The starting design was a 90-residue minibinder that lay against the MxaH protein of an Advenella species through its first two helices and an adjoining loop. Every structure and outcome described here was predicted by computation, and none was measured.

Target sequence: MVLLAAILSGCGEEPQEDPVLTAPTIVTQDDELTKDWLKREDNVDPAQWMAEKEAANDPAYDKEAATAEIRELLDRANENFVESARMIANRAVQLQNTLASKGINERARDIIVKLNSIKNPSIQSARFGALCQYYSTLREQGMSSDDALNTLSRHDASQMH

Starting binder sequence: MSNDDIEDEEDLLEDFIEVFKFQFEMTGGSQEGLSKVVESFKEFNPDASEELFELIEKMANEMSKQPDEDEAIEEMRKQAREFVAKKKKK

Backbone model:
Amino acid sequence: MVLLAAILSGCGEEPQEDPVLTAPTIVTQDDELTKDWLKREDNVDPAQWMAEKEAANDPAYDKEAATAEIRELLDRANENFVESARMIANRAVQLQNTLASKGINERARDIIVKLNSIKNPSIQSARFGALCQYYSTLREQGMSSDDALNTLSRHDASQMH
Amino acid sequence: MSNDDIEDEEDLLEDFIEVFKFQFEMTGGSQEGLSKVVESFKEFNPDASEELFELIEKMANEMSKQPDEDEAIEEMRKQAREFVAKKKKK
Repeated sequence: MVLLAAILSGCGEEPQEDPVLTAPTIVTQDDELTKDWLKREDNVDPAQWMAEKEAANDPAYDKEAATAEIRELLDRANENFVESARMIANRAVQLQNTLASKGINERARDIIVKLNSIKNPSIQSARFGALCQYYSTLREQGMSSDDALNTLSRHDASQMH
Repeated sequence: MSNDDIEDEEDLLEDFIEVFKFQFEMTGGSQEGLSKVVESFKEFNPDASEELFELIEKMANEMSKQPDEDEAIEEMRKQAREFVAKKKKK
């Protein structure tokens, strides 16, 4: 019942400097890349944001290649989890930071790969953030990454430990 | 992070409800188990709003007295919807 009128008529407002019409592409500015959490209105490519955080450790880091790889990982995770790519990125970075504060070093992109790979139909019903919280709990208890992933994948929600 | 991003807070509430459901199934909704869920949520989401923390504490306290998981989850979803609706008026 709700119809969309596709009225995209911003043309009268812009001078000729440069095309506002290129704005639909993802435009990410440096100060937005330093955020700790991406809000919906921030207009930030989550993959670029994650790549920027990775690059902080390596000045020879190829940010463009990393962004493309991370975007593919986010797209695949978004097919399996109900969250948006932005929220998946936020949770992965958050989990990376939480684990780092406990002396456990895992990159956010590797967290995405691991949690996307252990899909058990009964576990966490497809919310990435809930898997992040359970993975964090298991790792903080001293489980290795592999043991935590095996625990999450072998057990439906009714298993304990 | 402030409490301005209601869609993000809605996602946090859905995560809490799913973690709560998992914990309820594992422990039967014990007060100790639910307190650990709240503690874990706060540790994992330190920048969430104070109002959100108050809500999840209220949820955990009320639901520790609810013996039926399905009723507990339904009540939590109702309170989550009310929280989101209230915040959208801002």

On binder helix 1, Glu7, Asp8, Asp11 and Asp15 formed salt bridges with a basic patch comprising target Arg40, Arg86, Arg91 and Arg127. Further along, binder Val19 and Phe22 rested on target Tyr134. On helix 2, binder Phe44 sat against target Gln94, Leu95 and their neighbors.

Step 1 tested Leu12Ile/Phe22Ile in helix 1, where Leu12 had grazed target Trp37 and Arg91 and Phe22 had met target Tyr134. Once these were introduced, the binder was predicted to be neither tighter nor weaker, and the start remained the running best. Ile12 still brushed target Arg91 and Ile22 still met target Tyr134, so the hydrophobic exchanges probably altered little.

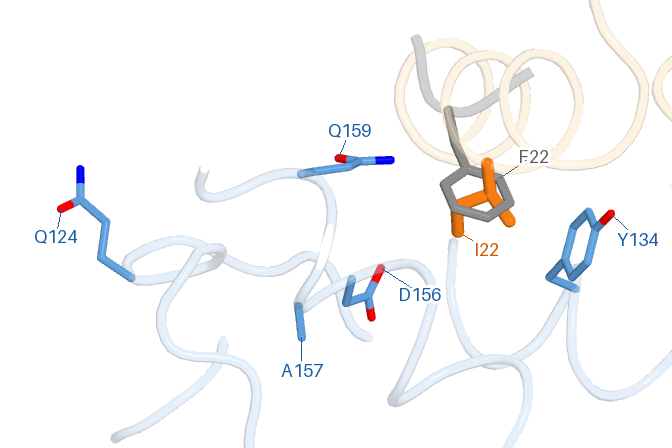
Phe22Ile near target Tyr134, with the old side chain gray, the new one orange and target residues blue. The close-ups each come from a single predicted structure, whose polar contacts are dashed; the text follows the consensus of the predictions, so the two can differ.

Step 2 made the loop replacements Ser2Glu/Asp47Gln, where neither original residue had a lasting target contact. Here the pair raised predicted binding and was carried forward. Glu2 only grazed target Lys39, whereas Gln47 lay against target Trp37 and hydrogen-bonded to target Gln94. These added contacts may explain the gain, although neither replacement was tested alone.

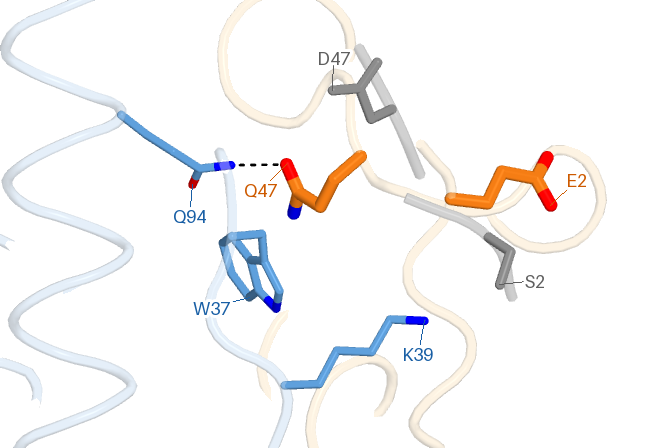
Asp47Gln and Ser2Glu with target Trp37, Lys39 and Gln94.

Step 3 combined Glu7Asp/Phe41Tyr/Glu43Asp. Glu7 had paired with target Arg40; on helix 2, Phe41 had touched target Gln133, and Glu43 had met target Thr98 and formed a salt bridge with target Lys102. Our calculations indicated that the combination disfavored complex formation, and it was discarded. Asp7 and Tyr41 kept those partners, but Asp43 lost its contacts, and binder Asp5 and Asp8 lost salt bridges to target Arg40. Aspartate's shorter reach plausibly contributed.

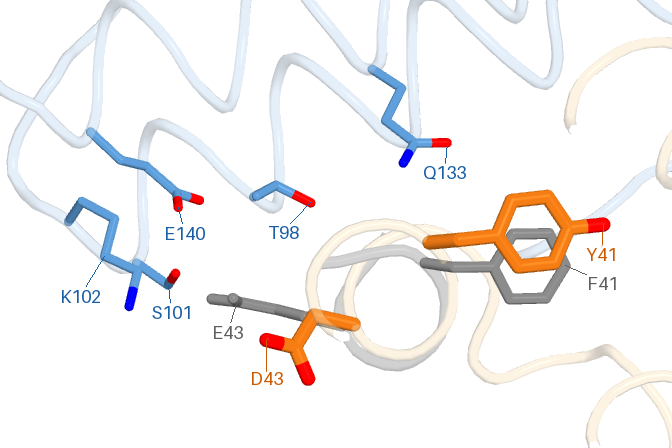
Glu43Asp and Phe41Tyr with target Thr98, Lys102 and Gln133.

Step 4 introduced Asp15Arg/Glu18Leu into helix 1. Asp15 had bridged target Arg91 and Arg127, and Glu18 had contacted target Ser125, Ala130 and Tyr134. In the prediction, the pair seemed to hurt binding and was dropped. The binder shifted, losing salt bridges to target Arg40, with Arg15 near target Arg91 and Leu18 against target Met160. Repulsion between the arginines was a likely cause, though not an isolated one.

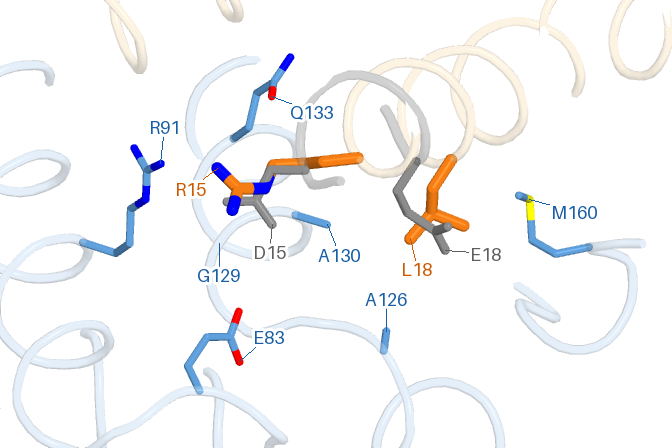
Asp15Arg and Glu18Leu with target Arg91, Ala130 and Met160.

Step 5 tested Phe44Leu alone, at the helix 2 position facing target Arg91, Gln94, Leu95 and Cys132. Once leucine was introduced, the design became a tighter predicted binder and the new running best. Leu44 nestled against target Gln94, Leu95 and Gln133, and binder Asp8 reached target Met87, although binder Gln47 lost its hydrogen bond. The smaller aliphatic side chain probably fitted this site better than the ring.

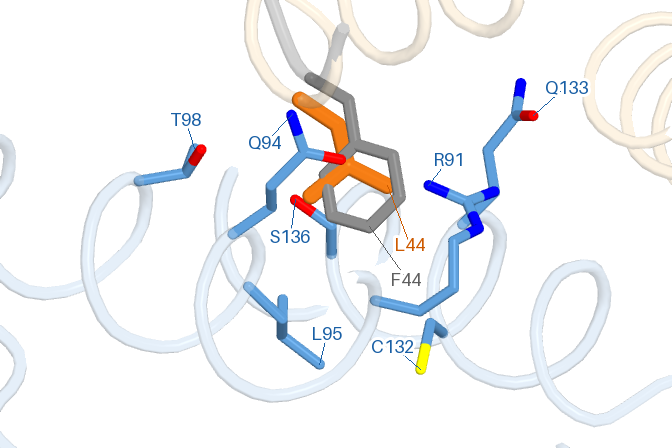
Phe44Leu among target Gln94, Leu95, Cys132 and Gln133.

Step 6 made Asp4Asn/Lys36Arg. Asp4, in helix 1, had lain near the similarly charged target Glu41, and Lys36, in helix 2, had skimmed target Gln141. Here the replacements kept predicted binding steady and were not retained. Asn4 had no stable partner, Arg36 leaned on target Thr137, and binder Gln47 regained its bond to target Gln94. These changes apparently offered little net benefit.

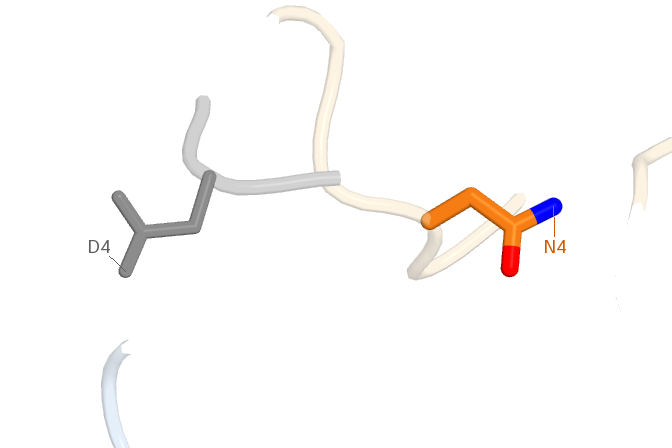
Asp4Asn, with the old binder laid onto the new pose and no target residue close enough to draw.

Step 7 applied Glu18Leu/Phe22Met/Met26Arg along helix 1. In the running best, Glu18 had touched target Gln124, Phe22 had lain on target Ser122, Ile123 and Tyr134, and Met26 had lacked a consistent contact. Our calculations indicated that the set favored complex formation, and it was adopted. Leu18 settled against target Arg127 and Ala130, Met22 met target Tyr134 and His155, and Arg26 hydrogen-bonded to target Tyr134. Nonpolar packing with an added polar link may have suited this surface, but the credit could not be divided.

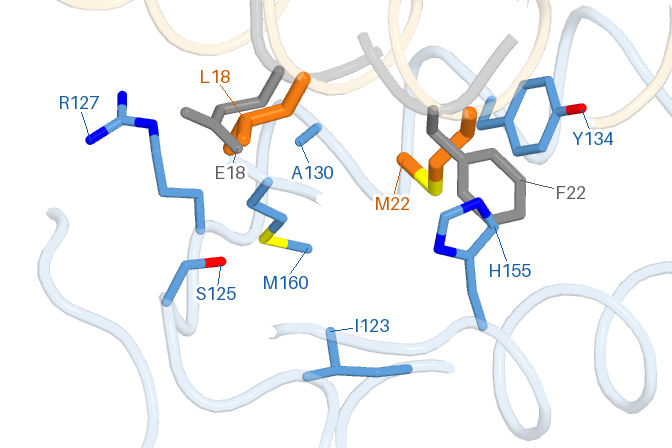
Glu18Leu and Phe22Met with target Arg127, Ala130, Tyr134 and His155.

Step 8 tested Asp11Met/Arg26Ile in helix 1, where Asp11 had formed a salt bridge with target Arg127 and Arg26 had bonded to target Tyr134. The pair appeared to hurt modelled binding severely and was rejected. Met11 touched target Glu83 and kept a backbone hydrogen bond to target Arg127, while Ile26 merely rested on target Tyr134. Nonpolar contact probably could not replace the lost salt bridge and hydrogen bond.

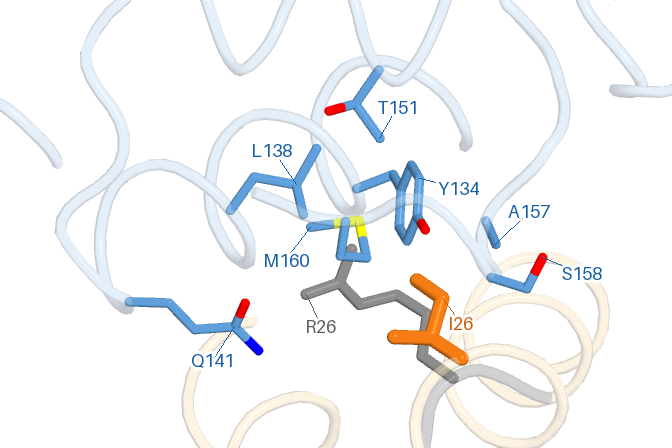
Arg26Ile near target Tyr134 and Leu138.

Step 9 made the single replacement Leu18Arg, where leucine had lain against target Arg127 and Ala130. With arginine in place, the computed binding was neither tighter nor weaker, so Leu18 stayed. Arg18 preserved both contacts and hydrogen-bonded to the backbone of target Ser125, a gain perhaps offset by repulsion from target Arg127.

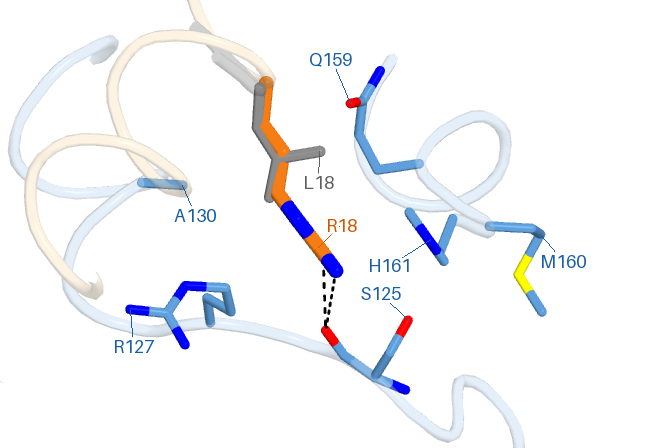
Leu18Arg with target Ser125, Arg127 and Ala130.

Step 10 introduced Asp4Asn/Lys36Asn. By then Asp4 had no persistent contact, and Lys36 still only skimmed target Gln141. Here the replacements raised predicted binding and entered the running best. Asn4 brushed target Lys39, and Asn36 sat against target Gln141. Comparison with step 6 suggested that a short, neutral amide suited position 36, although the two backgrounds differed.

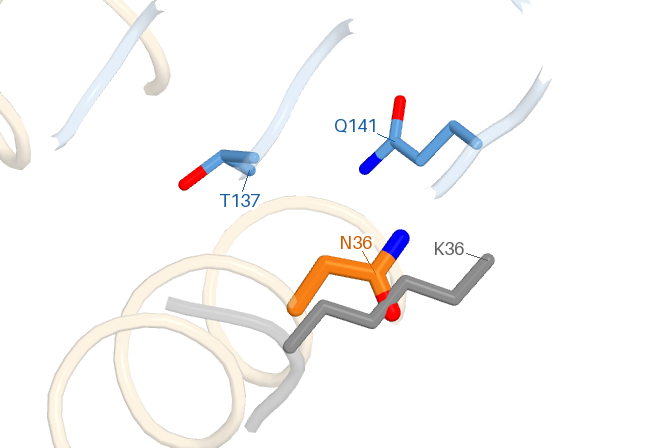
Lys36Asn beside target Thr137 and Gln141.

Step 11 tested Gln23Ala/Glu25Tyr in helix 1. Gln23 had both touched and hydrogen-bonded to target Tyr134, while Glu25 had no regular partner. Our calculations indicated that the pair strongly disfavored complex formation, and it was set aside. Ala23 lost contact, Tyr25 reached target His161, and binder Arg26 and Ser40 lost hydrogen bonds to target Tyr134 and Thr137, respectively. Removing the glutamine may have loosened this polar network, though the new tyrosine could also have contributed.

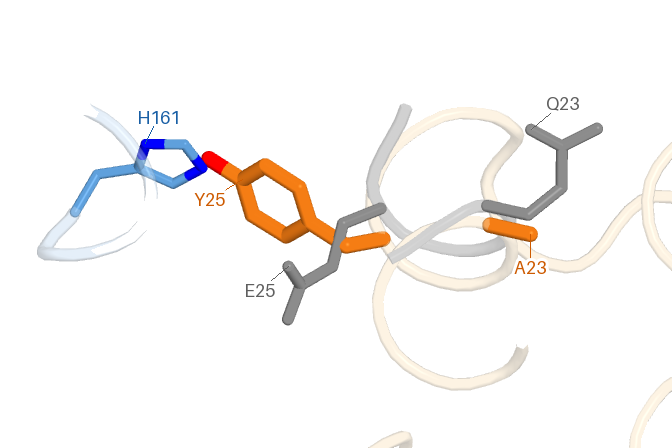
Glu25Tyr and Gln23Ala with target His161, the old binder laid onto the new pose.

Step 12 combined Glu2Tyr/Leu44Lys. Glu2 had no lasting contact, whereas Leu44 had lain against target Gln94, Leu95 and Gln133. The combination seemed to hurt predicted binding greatly and was discarded. Tyr2 found no partner, and Lys44 left target Leu95 and formed a salt bridge with target Glu140. Binder Val19 and Gln23 also lost interactions with target Tyr134. The new charge pair probably did not repay the lost hydrophobic packing.

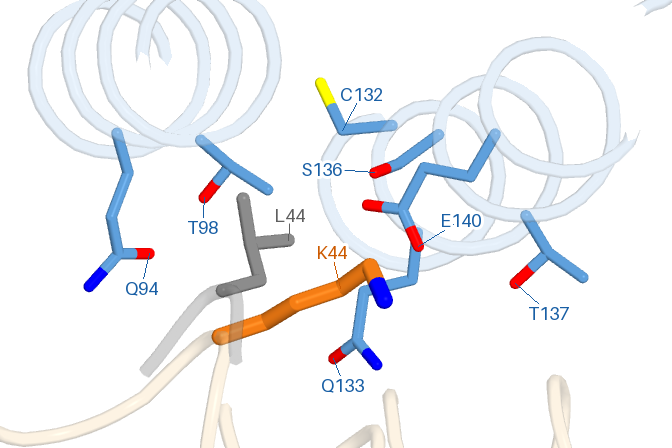
Leu44Lys with target Gln94, Thr98, Gln133 and Glu140.

Step 13 made Glu7Asp/Met22Val in helix 1. Glu7 had lain along target Arg40 in a salt bridge, and Met22 had touched target Tyr134. Once both were introduced, the design became a much weaker predicted binder and was dropped. Asp7 kept the salt bridge without the packing, Val22 still met target Tyr134, and binder Ser40 lost a hydrogen bond to target Thr137. These modest differences did not explain so large a decline.

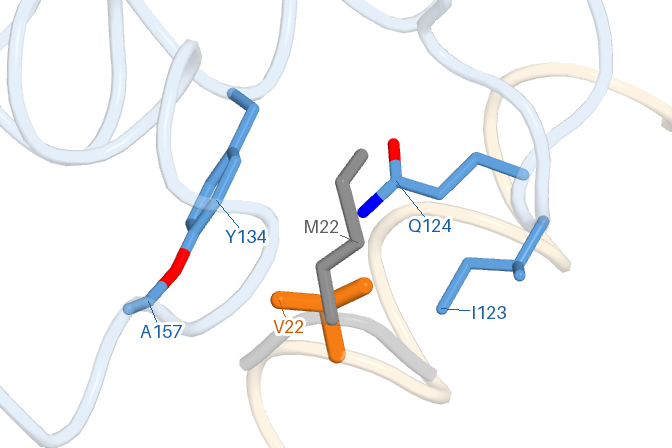
Met22Val near target Ile123 and Tyr134.

Step 14 tested Arg26Phe/Leu44Lys, where Arg26 had bonded to target Tyr134 and Leu44 had occupied the site at target Leu95. Here the pair sharply lowered predicted binding and was rejected. The binder moved, Phe26 met target Ala157 and Met160, Lys44 again paired with target Glu140, and binder Asp15 lost its hold on target Ala130. The parallel with step 12 cast suspicion on Lys44, although it was never tested alone.

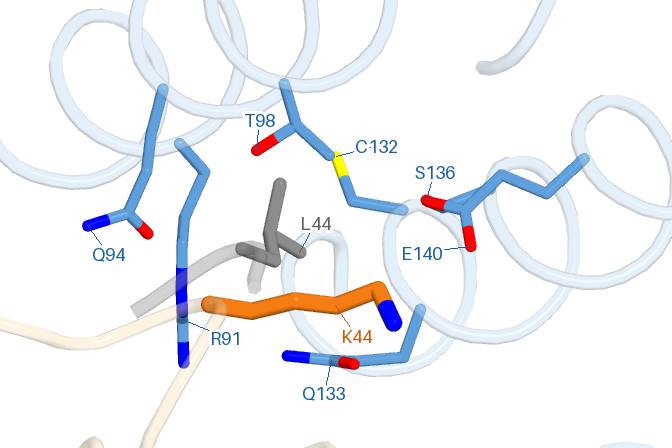
Leu44Lys with target Arg91, Gln94 and Glu140.

Step 15 introduced Leu18Glu/Arg26Met, replacing a leucine beside target Arg127 and Ala130 and the arginine bonded to target Tyr134. Our calculations indicated that these reversions strongly disfavored complex formation, and the running best stood. Glu18 made only glancing contacts, Met26 made no stable ones, and helix 2 lost some packing. This suggested that Leu18, Arg26 or both supported the wider interface.

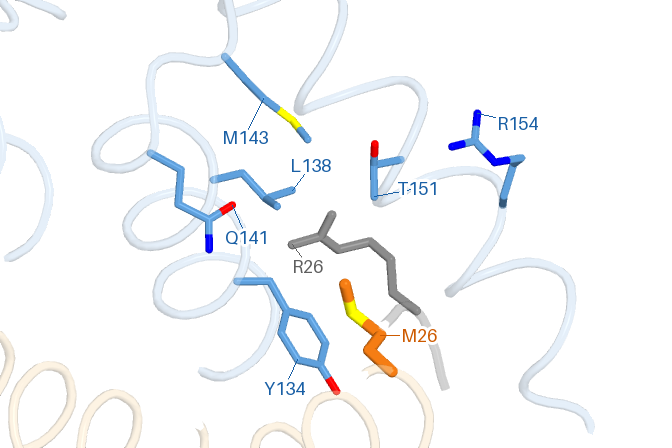
Arg26Met near target Tyr134, Leu138 and Gln141.

The overall best design came from step 10 and carried Ser2Glu/Asp4Asn/Glu18Leu/Phe22Met/Met26Arg/Lys36Asn/Phe44Leu/Asp47Gln. It was predicted to bind far better than the start, with a confidently modelled interface.

Final binder sequence: MENNDIEDEEDLLEDFILVFKMQFERTGGSQEGLSNVVESFKELNPQASEELFELIEKMANEMSKQPDEDEAIEEMRKQAREFVAKKKKK

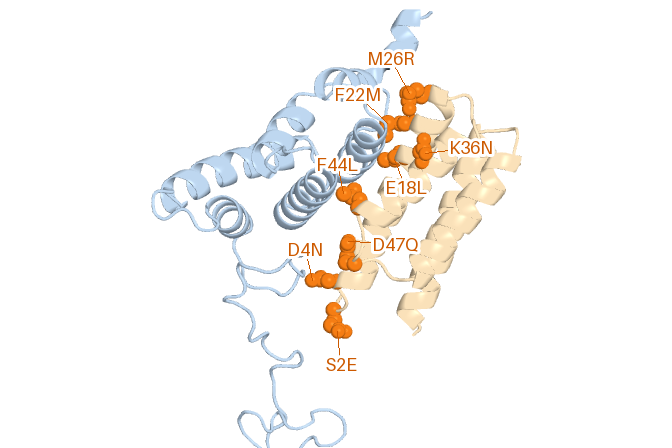
The whole final complex, with the target pale blue, the binder pale orange and side chains differing from the start as orange spheres.

Overall, the predictions favored a binder that presented acidic side chains at positions 7, 8, 11 and 15 to the target's arginines. They favored leucine at binder position 18, with arginine tolerated, and a group around target Tyr134 in which binder Val19 and Met22 supplied packing and Gln23 and Arg26 supplied hydrogen bonds. Leucine at binder position 44, beside target Leu95, was the only improvement isolated by a single replacement. Neutral polar residues at binder positions 36, 40, 45 and 47, and glutamate at 43, rounded out the interface. The changes to avoid, all inferred from combined replacements, were removing or reversing the charge at 11 or 15, placing lysine at 44, giving up the hydrogen bonds at 23 or 26, and shortening the side chains at 7, 22 or 43.